Editing a nanobody against ribosomal protein eL22

The target was eL22, a protein of the large ribosomal subunit, from the ciliate group Oligohymenophorea.

Target sequence: MSFRKKTKQVKKVNLGFKIDCSQPVEDKVILIGEFAEFLKSKIKVGGKLGNLGENITISNDDKKINVQSTIPFSKRYLKYLTKKYLKKQDLRNYLYVTSSDKNSYQLRYFNIQQDQAE

Starting nanobody (VHH): DVQLVESGGGLVQPGGSLRLSCAASGFTLSRSVMGWFRQAPGKEREFIGTIVWRVGLTWYAVSEKGRFTISRDNSKNTLYLQMNSLRPEDTAVYYCARLSAFNNENSVDYWGQGTLVTVSS

Modelled complex:
């Protein structure tokens, strides 16, 4: 009995995360579709890129990213990838990632210039 | 109808300064990305930088050396390019443009007519 039952008992998880990109998307600073594709290409499953299968689903509306996972996936990992995207787009000096809810992030400006006198 | 009208070009001596203007009308500026480009004689058009109108956030070409500053005046619907320490190689036709993406110089959807800047002694 016990030695026959050494194999896995797979427990499904149901994790959902959101990234609210409303401000930078409305300002044309971020293209939501490009950000979604970046996430799909950069999320590692089993240490390998680009193999999301049915385990992780990345979707978006016009202003927000939704991440659904049936395997362990951390909110902190999503923050890391979001910062990586901002760096790739040369936006790290303009936008930061802040937690807005237990399972949500928001992109906010922190160096807003209203007018450039010089 | 969208209109972008550049002005302020002319002859300036090396080391001088010049401020170009772009009067914009016919579209909602508050949700727009605007930019500056230039084209020297016999050369391809060169990206200078962009500004997000609503918040004044700027993004400059990697090759930009910090002599040029993009700004706008929301009350006058006018985009500016401040050019300092001008050199003969800055001689070009300068264009304002509307873009569909802040950090993509290939996203221009409307060009101004251009204003000529000549830097010569």
């Amino acid at each position: 009995m016990s030695f026959r039952k050494k194999t896995k008992q797979v427990k499904k998880v149901n994790l959902g995360f959101k990234i609210d990109c409303s401000q930078p998307v409305e300002d044309k600073v971020i293209l939501i579709g490009e950000f979604a594709e970046f996430l799909k290409s950069k999320i590692k499953v089993g240490g390998k890129l680009g193999n999301l299968g049915e385990n992780i689903t990345i979707s978006n509306d016009d202003k927000k990213i939704n991440v659904q996972s049936t395997i362990p996936f951390s909110k902190r990992y999503l923050k890391y990838l979001t910062k990586k995207y901002l760096k790739k787009q040369d936006l790290r000096n303009y936008l930061y990632v802040t937690s807005s809810d237990k399972n949500s992030y928001q992109l906010r400006y922190f160096n807003i210039q209203q007018d450039q006198a010089e | 109808d969208v209109q972008l009208v550049e002005s302020g070009g002319g002859l300036v001596q090396p080391g001088g300064s010049l401020r170009l203007s772009c009067a914009a009308s016919g579209f909602t500026l508050s949700r727009s990305v605007m930019g500056w480009f230039r084209q020297a004689p016999g050369k391809e058009r060169e990206f200078i930088g962009t500004i997000v109108w609503r918040v004044g956030l700027t993004w400059y070409a990697v090759s930009e050396k910090g002599r040029f500053t993009i700004s706008r005046d929301n009350s006058k619907n006018t985009l500016y390019l401040q050019m300092n320490s001008l050199r003969p190689e800055d001689t070009a036709v300068y264009y304002c443009a509307r873009l569909s993406a802040f950090n993509n110089e290939n996203s221009v959807d409307y060009w101004g007519q251009g204003t000529l800047v000549t830097v010569s002694s």

The site on the target included the helical residues Glu26, Asp27 and Gln89, the strand residue Tyr109, and loop residues Lys28 to Leu31, Asp90, Leu91, Tyr94 and Ile112. Numbering runs sequentially along each chain, not by an antibody scheme.

All structures and binding outcomes were computed, not measured. Each trial edited the best design so far and was compared with it, and edits were carried forward only where stated.

1. V52K/V55Y changed two valines in the binder's CDR2: Val52 lay against target Asp27, and Val55 against target Ile112. The predicted verdict was much worse binding. The nanobody could not be placed reliably on the target. Larger side chains may have crowded the interface, but neither edit was tested alone.

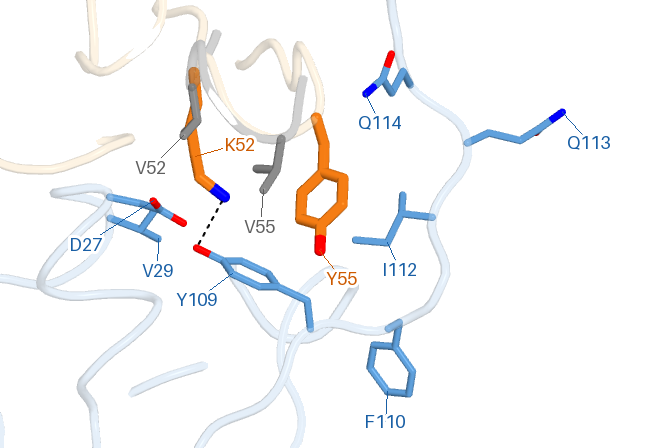
V52K/V55Y near target Asp27, Val29, Tyr109 and Ile112, with old side chains gray, new ones orange and target residues blue. Throughout, dashed lines are the polar contacts of just the one model drawn; the text goes by what most predictions agree on, which may be fewer bonds.

2. R54P/V55T replaced Arg54, which formed a salt bridge with target Asp27, and Val55, which touched target Ile112. With these edits, the binder's modelled hold loosened greatly. No dependable arrangement emerged. Proline removes the charge and constrains the backbone, which could have mattered, although its effect was not separated from threonine's.

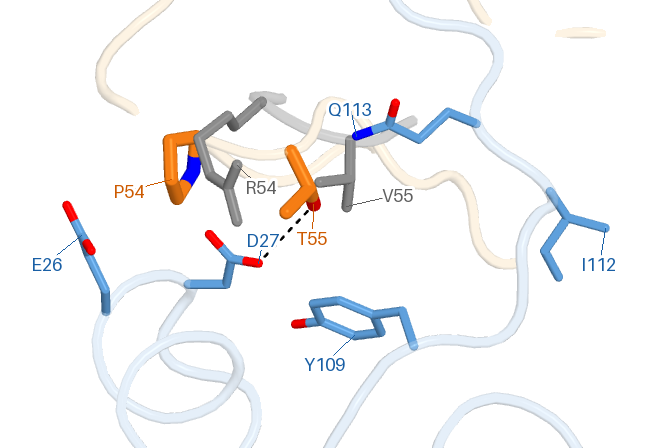
R54P/V55T with target Glu26, Asp27, Tyr109 and Ile112.

3. R54L exchanged only the arginine paired with target Asp27. When this edit was made, predicted binding went far down. The complex's geometry was uncertain, but leucine cannot form a salt bridge, suggesting that this charge pair was an important anchor.

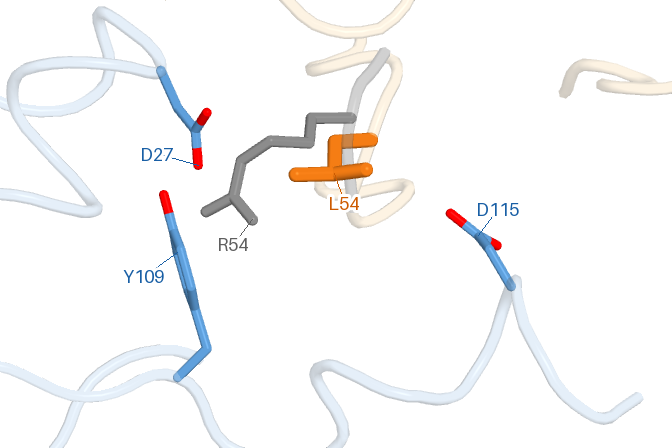
R54L with target Asp27, Tyr109 and Asp115.

4. T58N altered a CDR2 threonine joined to target Tyr94 by a backbone hydrogen bond. The computed verdict was a large loss of binding, with no trustworthy placement. A backbone bond need not depend on the side chain, so the contact did not explain the result.

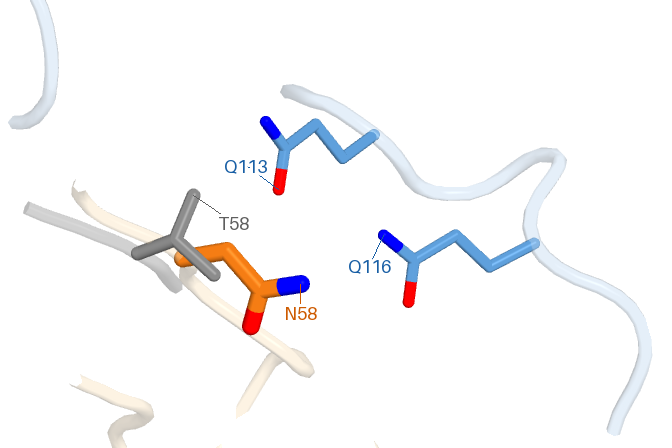
T58N with target Gln113 and Gln116.

5. V55T/A101G changed Val55, against target Ile112, and CDR3's Ala101, which only grazed target Lys28 and Leu31. With this pair, the predicted hold loosened. Thr55 touched target Tyr109 as well as Ile112, Gly101 merely brushed Lys28, and binder Val33 settled against that lysine. Added polarity at 55 or flexibility at 101 may have outweighed the new contacts.

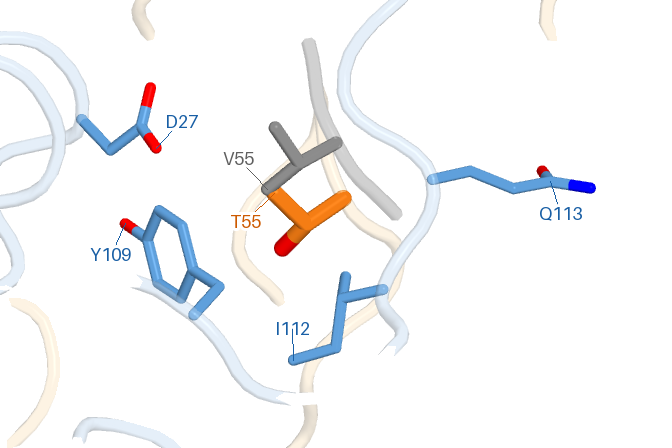
V55T with target Asp27, Tyr109 and Ile112.

6. V33Y put tyrosine in place of a CDR1 valine in faint contact with target Asp27 and Lys28. Once it was made, expected binding fell steeply. No bound position could be assigned with confidence. The space beside these target residues was perhaps too narrow for an aromatic ring.

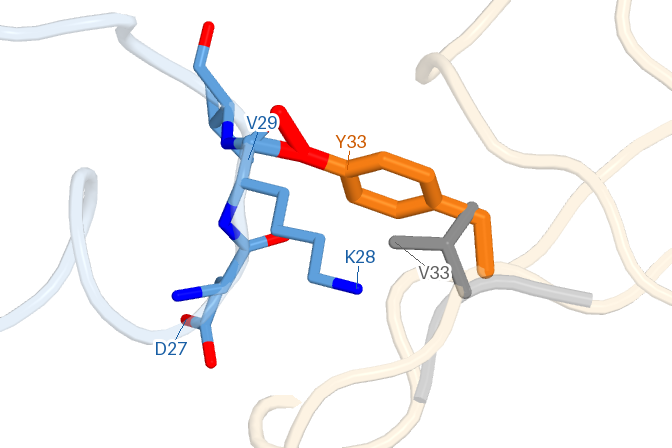
V33Y with target Asp27, Lys28 and Val29.

7. R31H/N103D edited CDR1 and CDR3. Arg31 had a salt bridge to target Glu26 and a backbone hydrogen bond to target Lys28, while Asn103 hydrogen-bonded to target Gln89, including its backbone. In the model's verdict, binding worsened sharply, and the complex was left ill-defined. Both edits made the binder more negative near an acidic site, so either could have contributed.

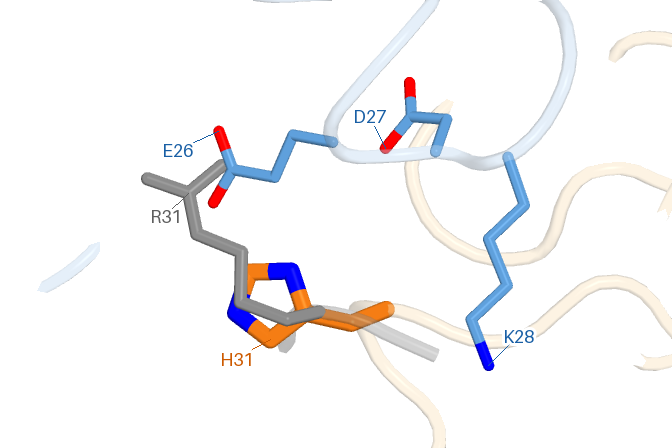
R31H with target Glu26, Asp27 and Lys28.

8. R31L changed just the arginine that engaged target Glu26 and Lys28. With leucine there, the computed hold weakened. The backbone bond to Lys28 survived, but the salt bridge disappeared. Elsewhere, binder Val33 gained contact with target Lys28, and binder Leu57 lost target Tyr109. The missing charge pair was the likeliest cost.

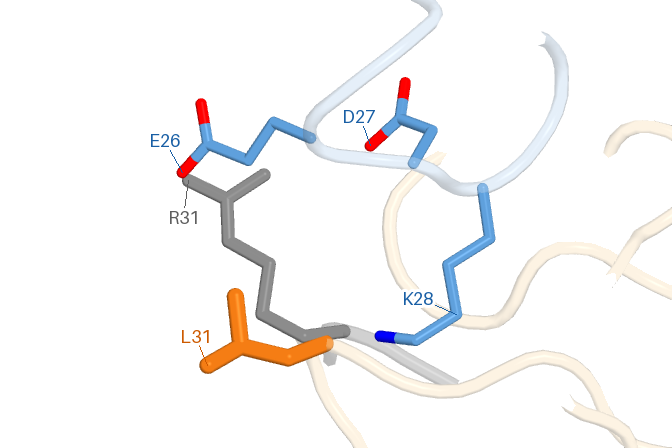
R31L with target Glu26, Asp27 and Lys28.

9. N103T replaced the asparagine hydrogen-bonded to target Gln89. When it was made, predicted binding went up, and the edit was carried forward. Thr103 kept the bond to the Gln89 backbone, gave up the one to its side chain, and nestled against target Leu91. Binder Arg31 also packed against target Glu26. Threonine probably suited this mixed surface by offering both a hydroxyl and a methyl group.

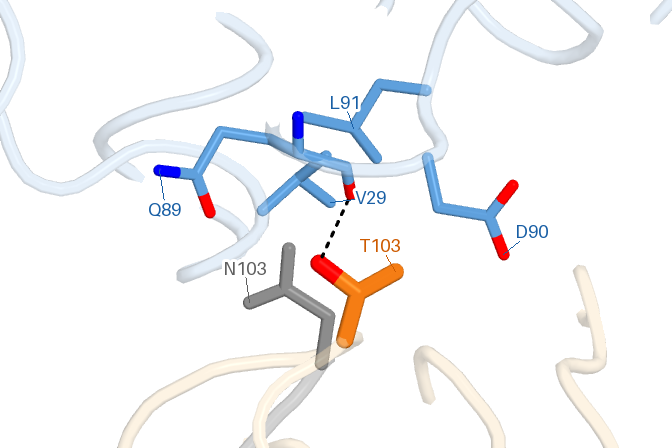
N103T with target Val29, Gln89, Asp90 and Leu91.

10. V55N substituted asparagine for the valine resting on target Ile112. The modelled verdict was far weaker binding. New contacts could not be read reliably, but a polar amide was plausibly a poor partner for isoleucine's hydrocarbon side chain.

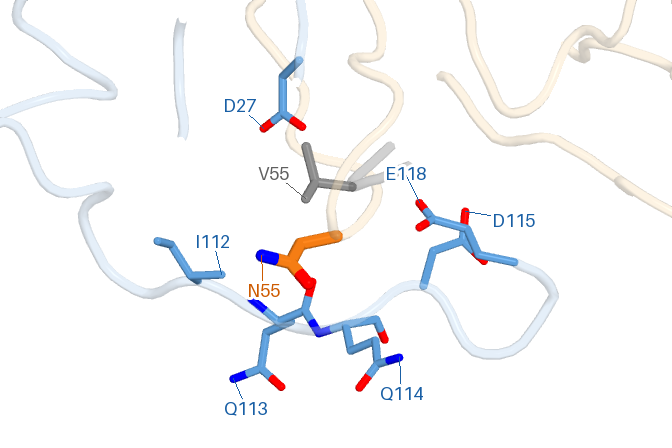
V55N with target Asp27, Ile112, Gln113 and Gln114.

11. R31N/W59F changed Arg31, the partner of target Glu26 and Lys28, and CDR2's Trp59, which hydrogen-bonded to target Asp90 and lay against target Tyr94. With both edits, the expected hold slackened greatly. Asn31 only skimmed its former partners, while Phe59 touched Asp90 without the hydrogen bond or the Tyr94 contact. Losing arginine's charge and tryptophan's ring NH could each have hurt.

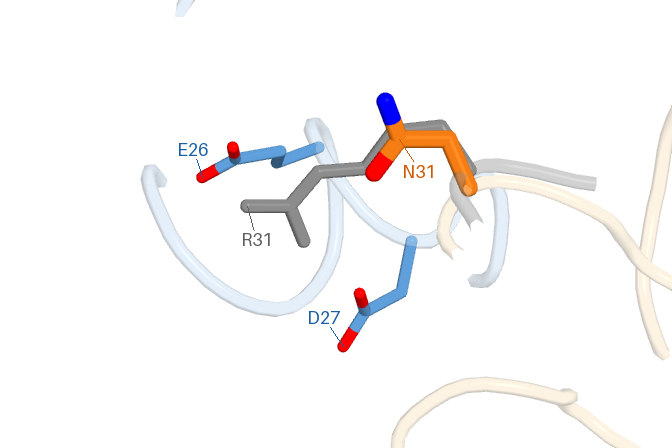
R31N with target Glu26 and Asp27.

12. S100L replaced a CDR3 serine that scarcely reached target Lys28 and Leu31. After this edit, computed binding rose, and S100L joined N103T in the best design so far. Leu100 remained just as peripheral, and binder Arg31 lost its packing against target Glu26 while keeping the salt bridge. These contacts did not account for the gain.

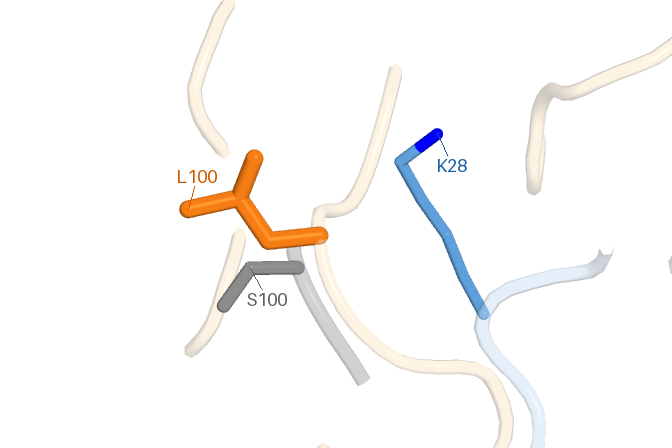
S100L with target Lys28.

13. V52L lengthened a side chain that by then sat against target Asp27 and Val29. The verdict on predicted binding was a severe decline. Leu52 touched target Val29 and Tyr109 but left Asp27. Binder Arg31 and Val33 lost their respective backbone bond and packing with target Lys28, and binder Phe102 lost target Leu91. Even a little extra bulk apparently disturbed the fit of the other loops.

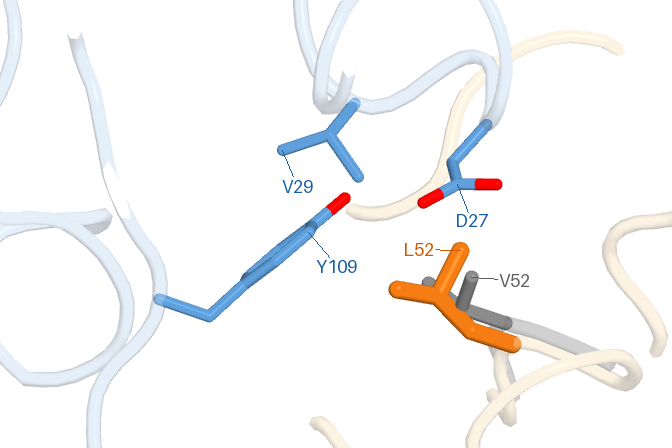
V52L with target Asp27, Val29 and Tyr109.

14. V33W placed tryptophan where valine now rested against target Lys28. With it, the modelled grip loosened drastically, and no credible complex formed. Together with V33Y, this suggested that position 33 lacked room for large rings.

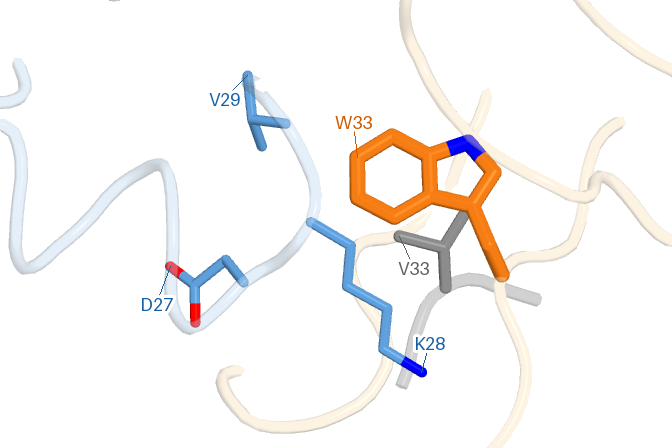
V33W with target Asp27, Lys28 and Val29.

15. V52Y introduced tyrosine at the valine touching target Asp27 and Val29. When it was made, expected binding dropped a long way. The binder's position was unresolved, but the result agreed with the size limit inferred from V52L.

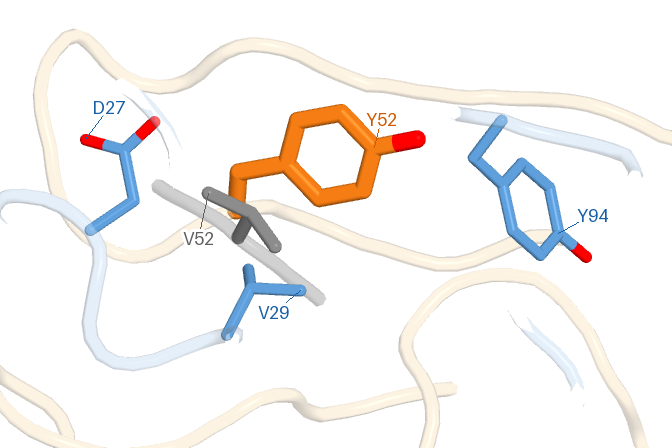
V52Y with target Asp27, Val29 and Tyr94.

16. G56P/F102G changed CDR2's Gly56, which had no lasting target contact, and CDR3's Phe102. The latter shared a backbone-to-backbone hydrogen bond with target Lys28 and lay among target Val29, Leu91 and Tyr94. The computed verdict was much poorer binding, without a reliable arrangement. Removing the ring may have vacated a hydrophobic patch, though proline could also have distorted CDR2.

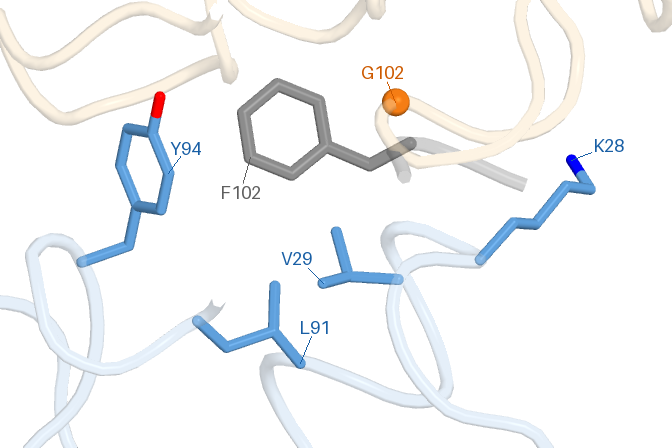
F102G with target Lys28, Val29, Leu91 and Tyr94.

17. V55E swapped the valine beside target Ile112 for glutamate. With this edit, the predicted hold became far looser, and the binding geometry was unclear. A carboxylate is costly to strip of water against a nonpolar surface, and target Asp27 might also have repelled it.

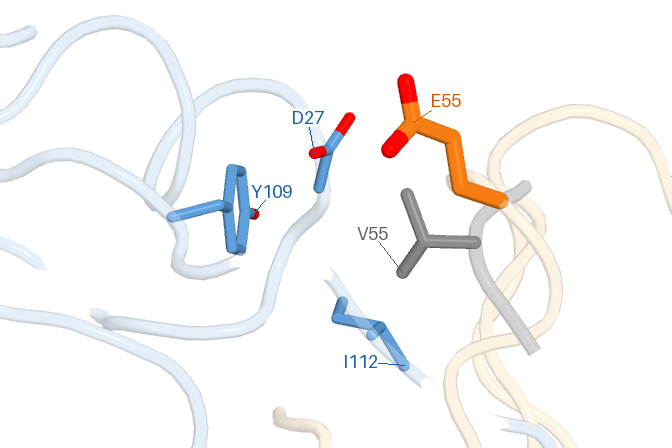
V55E with target Asp27, Tyr109 and Ile112.

18. T103L replaced the threonine that bonded to the target's Gln89 backbone and touched its Leu91. Once it was made, modelled binding went down sharply. Leu103 kept only the Leu91 contact. Binder Arg31 gained packing with target Glu26 and a salt bridge to Asp27, but binder Val33, Trp59 and Phe102 lost their links to target Lys28, Asp90 and Leu91, respectively. The hydrogen bond that both asparagine and threonine supplied probably helped seat the binder.

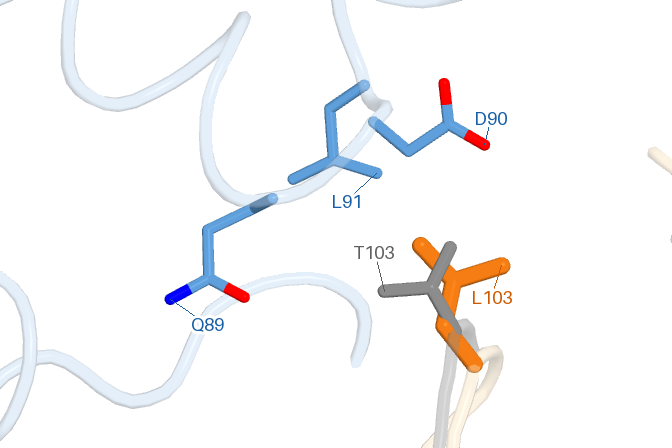
T103L with target Gln89, Asp90 and Leu91.

19. V55T/A101L changed Val55, against target Ile112, and Ala101, still only brushing target Lys28 and Leu31. The predicted verdict was improved binding, and both edits were kept. Thr55 touched target Tyr109 instead of Ile112, Leu101 lay across target Val29, Ile30 and Leu31, and binder Arg31 regained its packing with target Glu26. Covering that hydrophobic stretch was a plausible source of the gain. However, neither edit was isolated, and V55T/A101G had been tried on a different background.

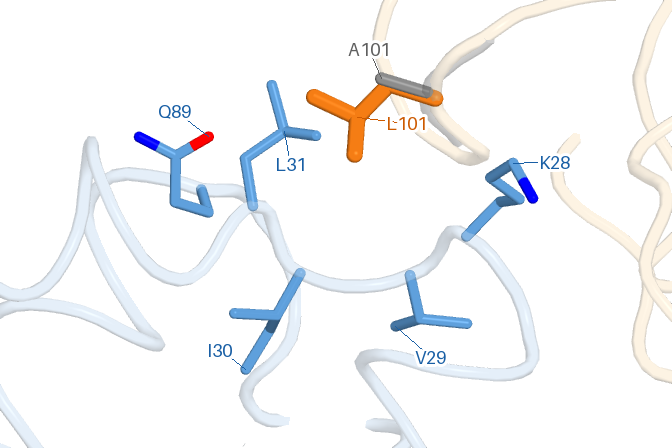
A101L with target Lys28, Val29, Ile30, Leu31 and Gln89.

The overall best design carried V55T/S100L/A101L/N103T. It was predicted to bind far better than the start, and its interface was modelled with confidence.

Final sequence: DVQLVESGGGLVQPGGSLRLSCAASGFTLSRSVMGWFRQAPGKEREFIGTIVWRTGLTWYAVSEKGRFTISRDNSKNTLYLQMNSLRPEDTAVYYCARLLLFTNENSVDYWGQGTLVTVSS

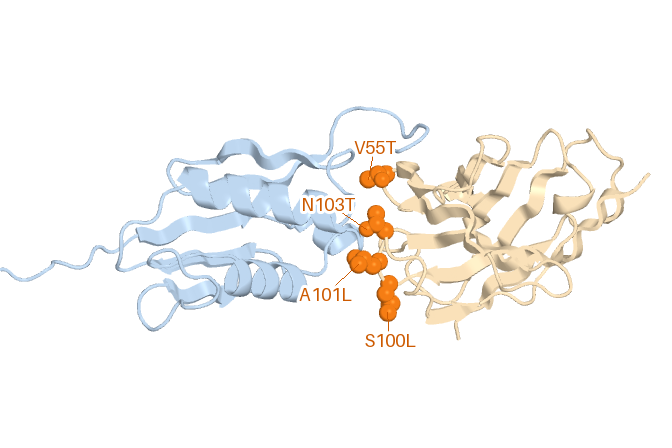
The whole final complex, with the target pale blue, the binder pale orange and side chains that differ from the start as orange spheres.

The predictions favored a binder that met the target's acidic helix with positive charge: Arg31 for target Glu26, and Arg54 for target Asp27. They also favored hydrophobic cover from CDR3, with Leu101 over target Val29 to Leu31 and Phe102 among target Val29, Leu91 and Tyr94. Binder position 103 did best with threonine, which combined a hydrogen bond with nonpolar contact. Leucine was preferred to serine at 100, for reasons the contacts left open.

In CDR2, the favored design kept Leu57 against target Tyr94 and Tyr109, Thr58 backbone-bonded to Tyr94, and Trp59 engaging target Asp90 and Tyr94. Compact, branched side chains appeared to suit the remaining binder positions: valine at 33 and 52, and at 55 either valine or, alongside Leu101, threonine. The predictions argued against enlarging 33 or 52, removing either arginine, placing asparagine or glutamate at 55 or asparagine at 58, and giving up the hydrogen bond at 103.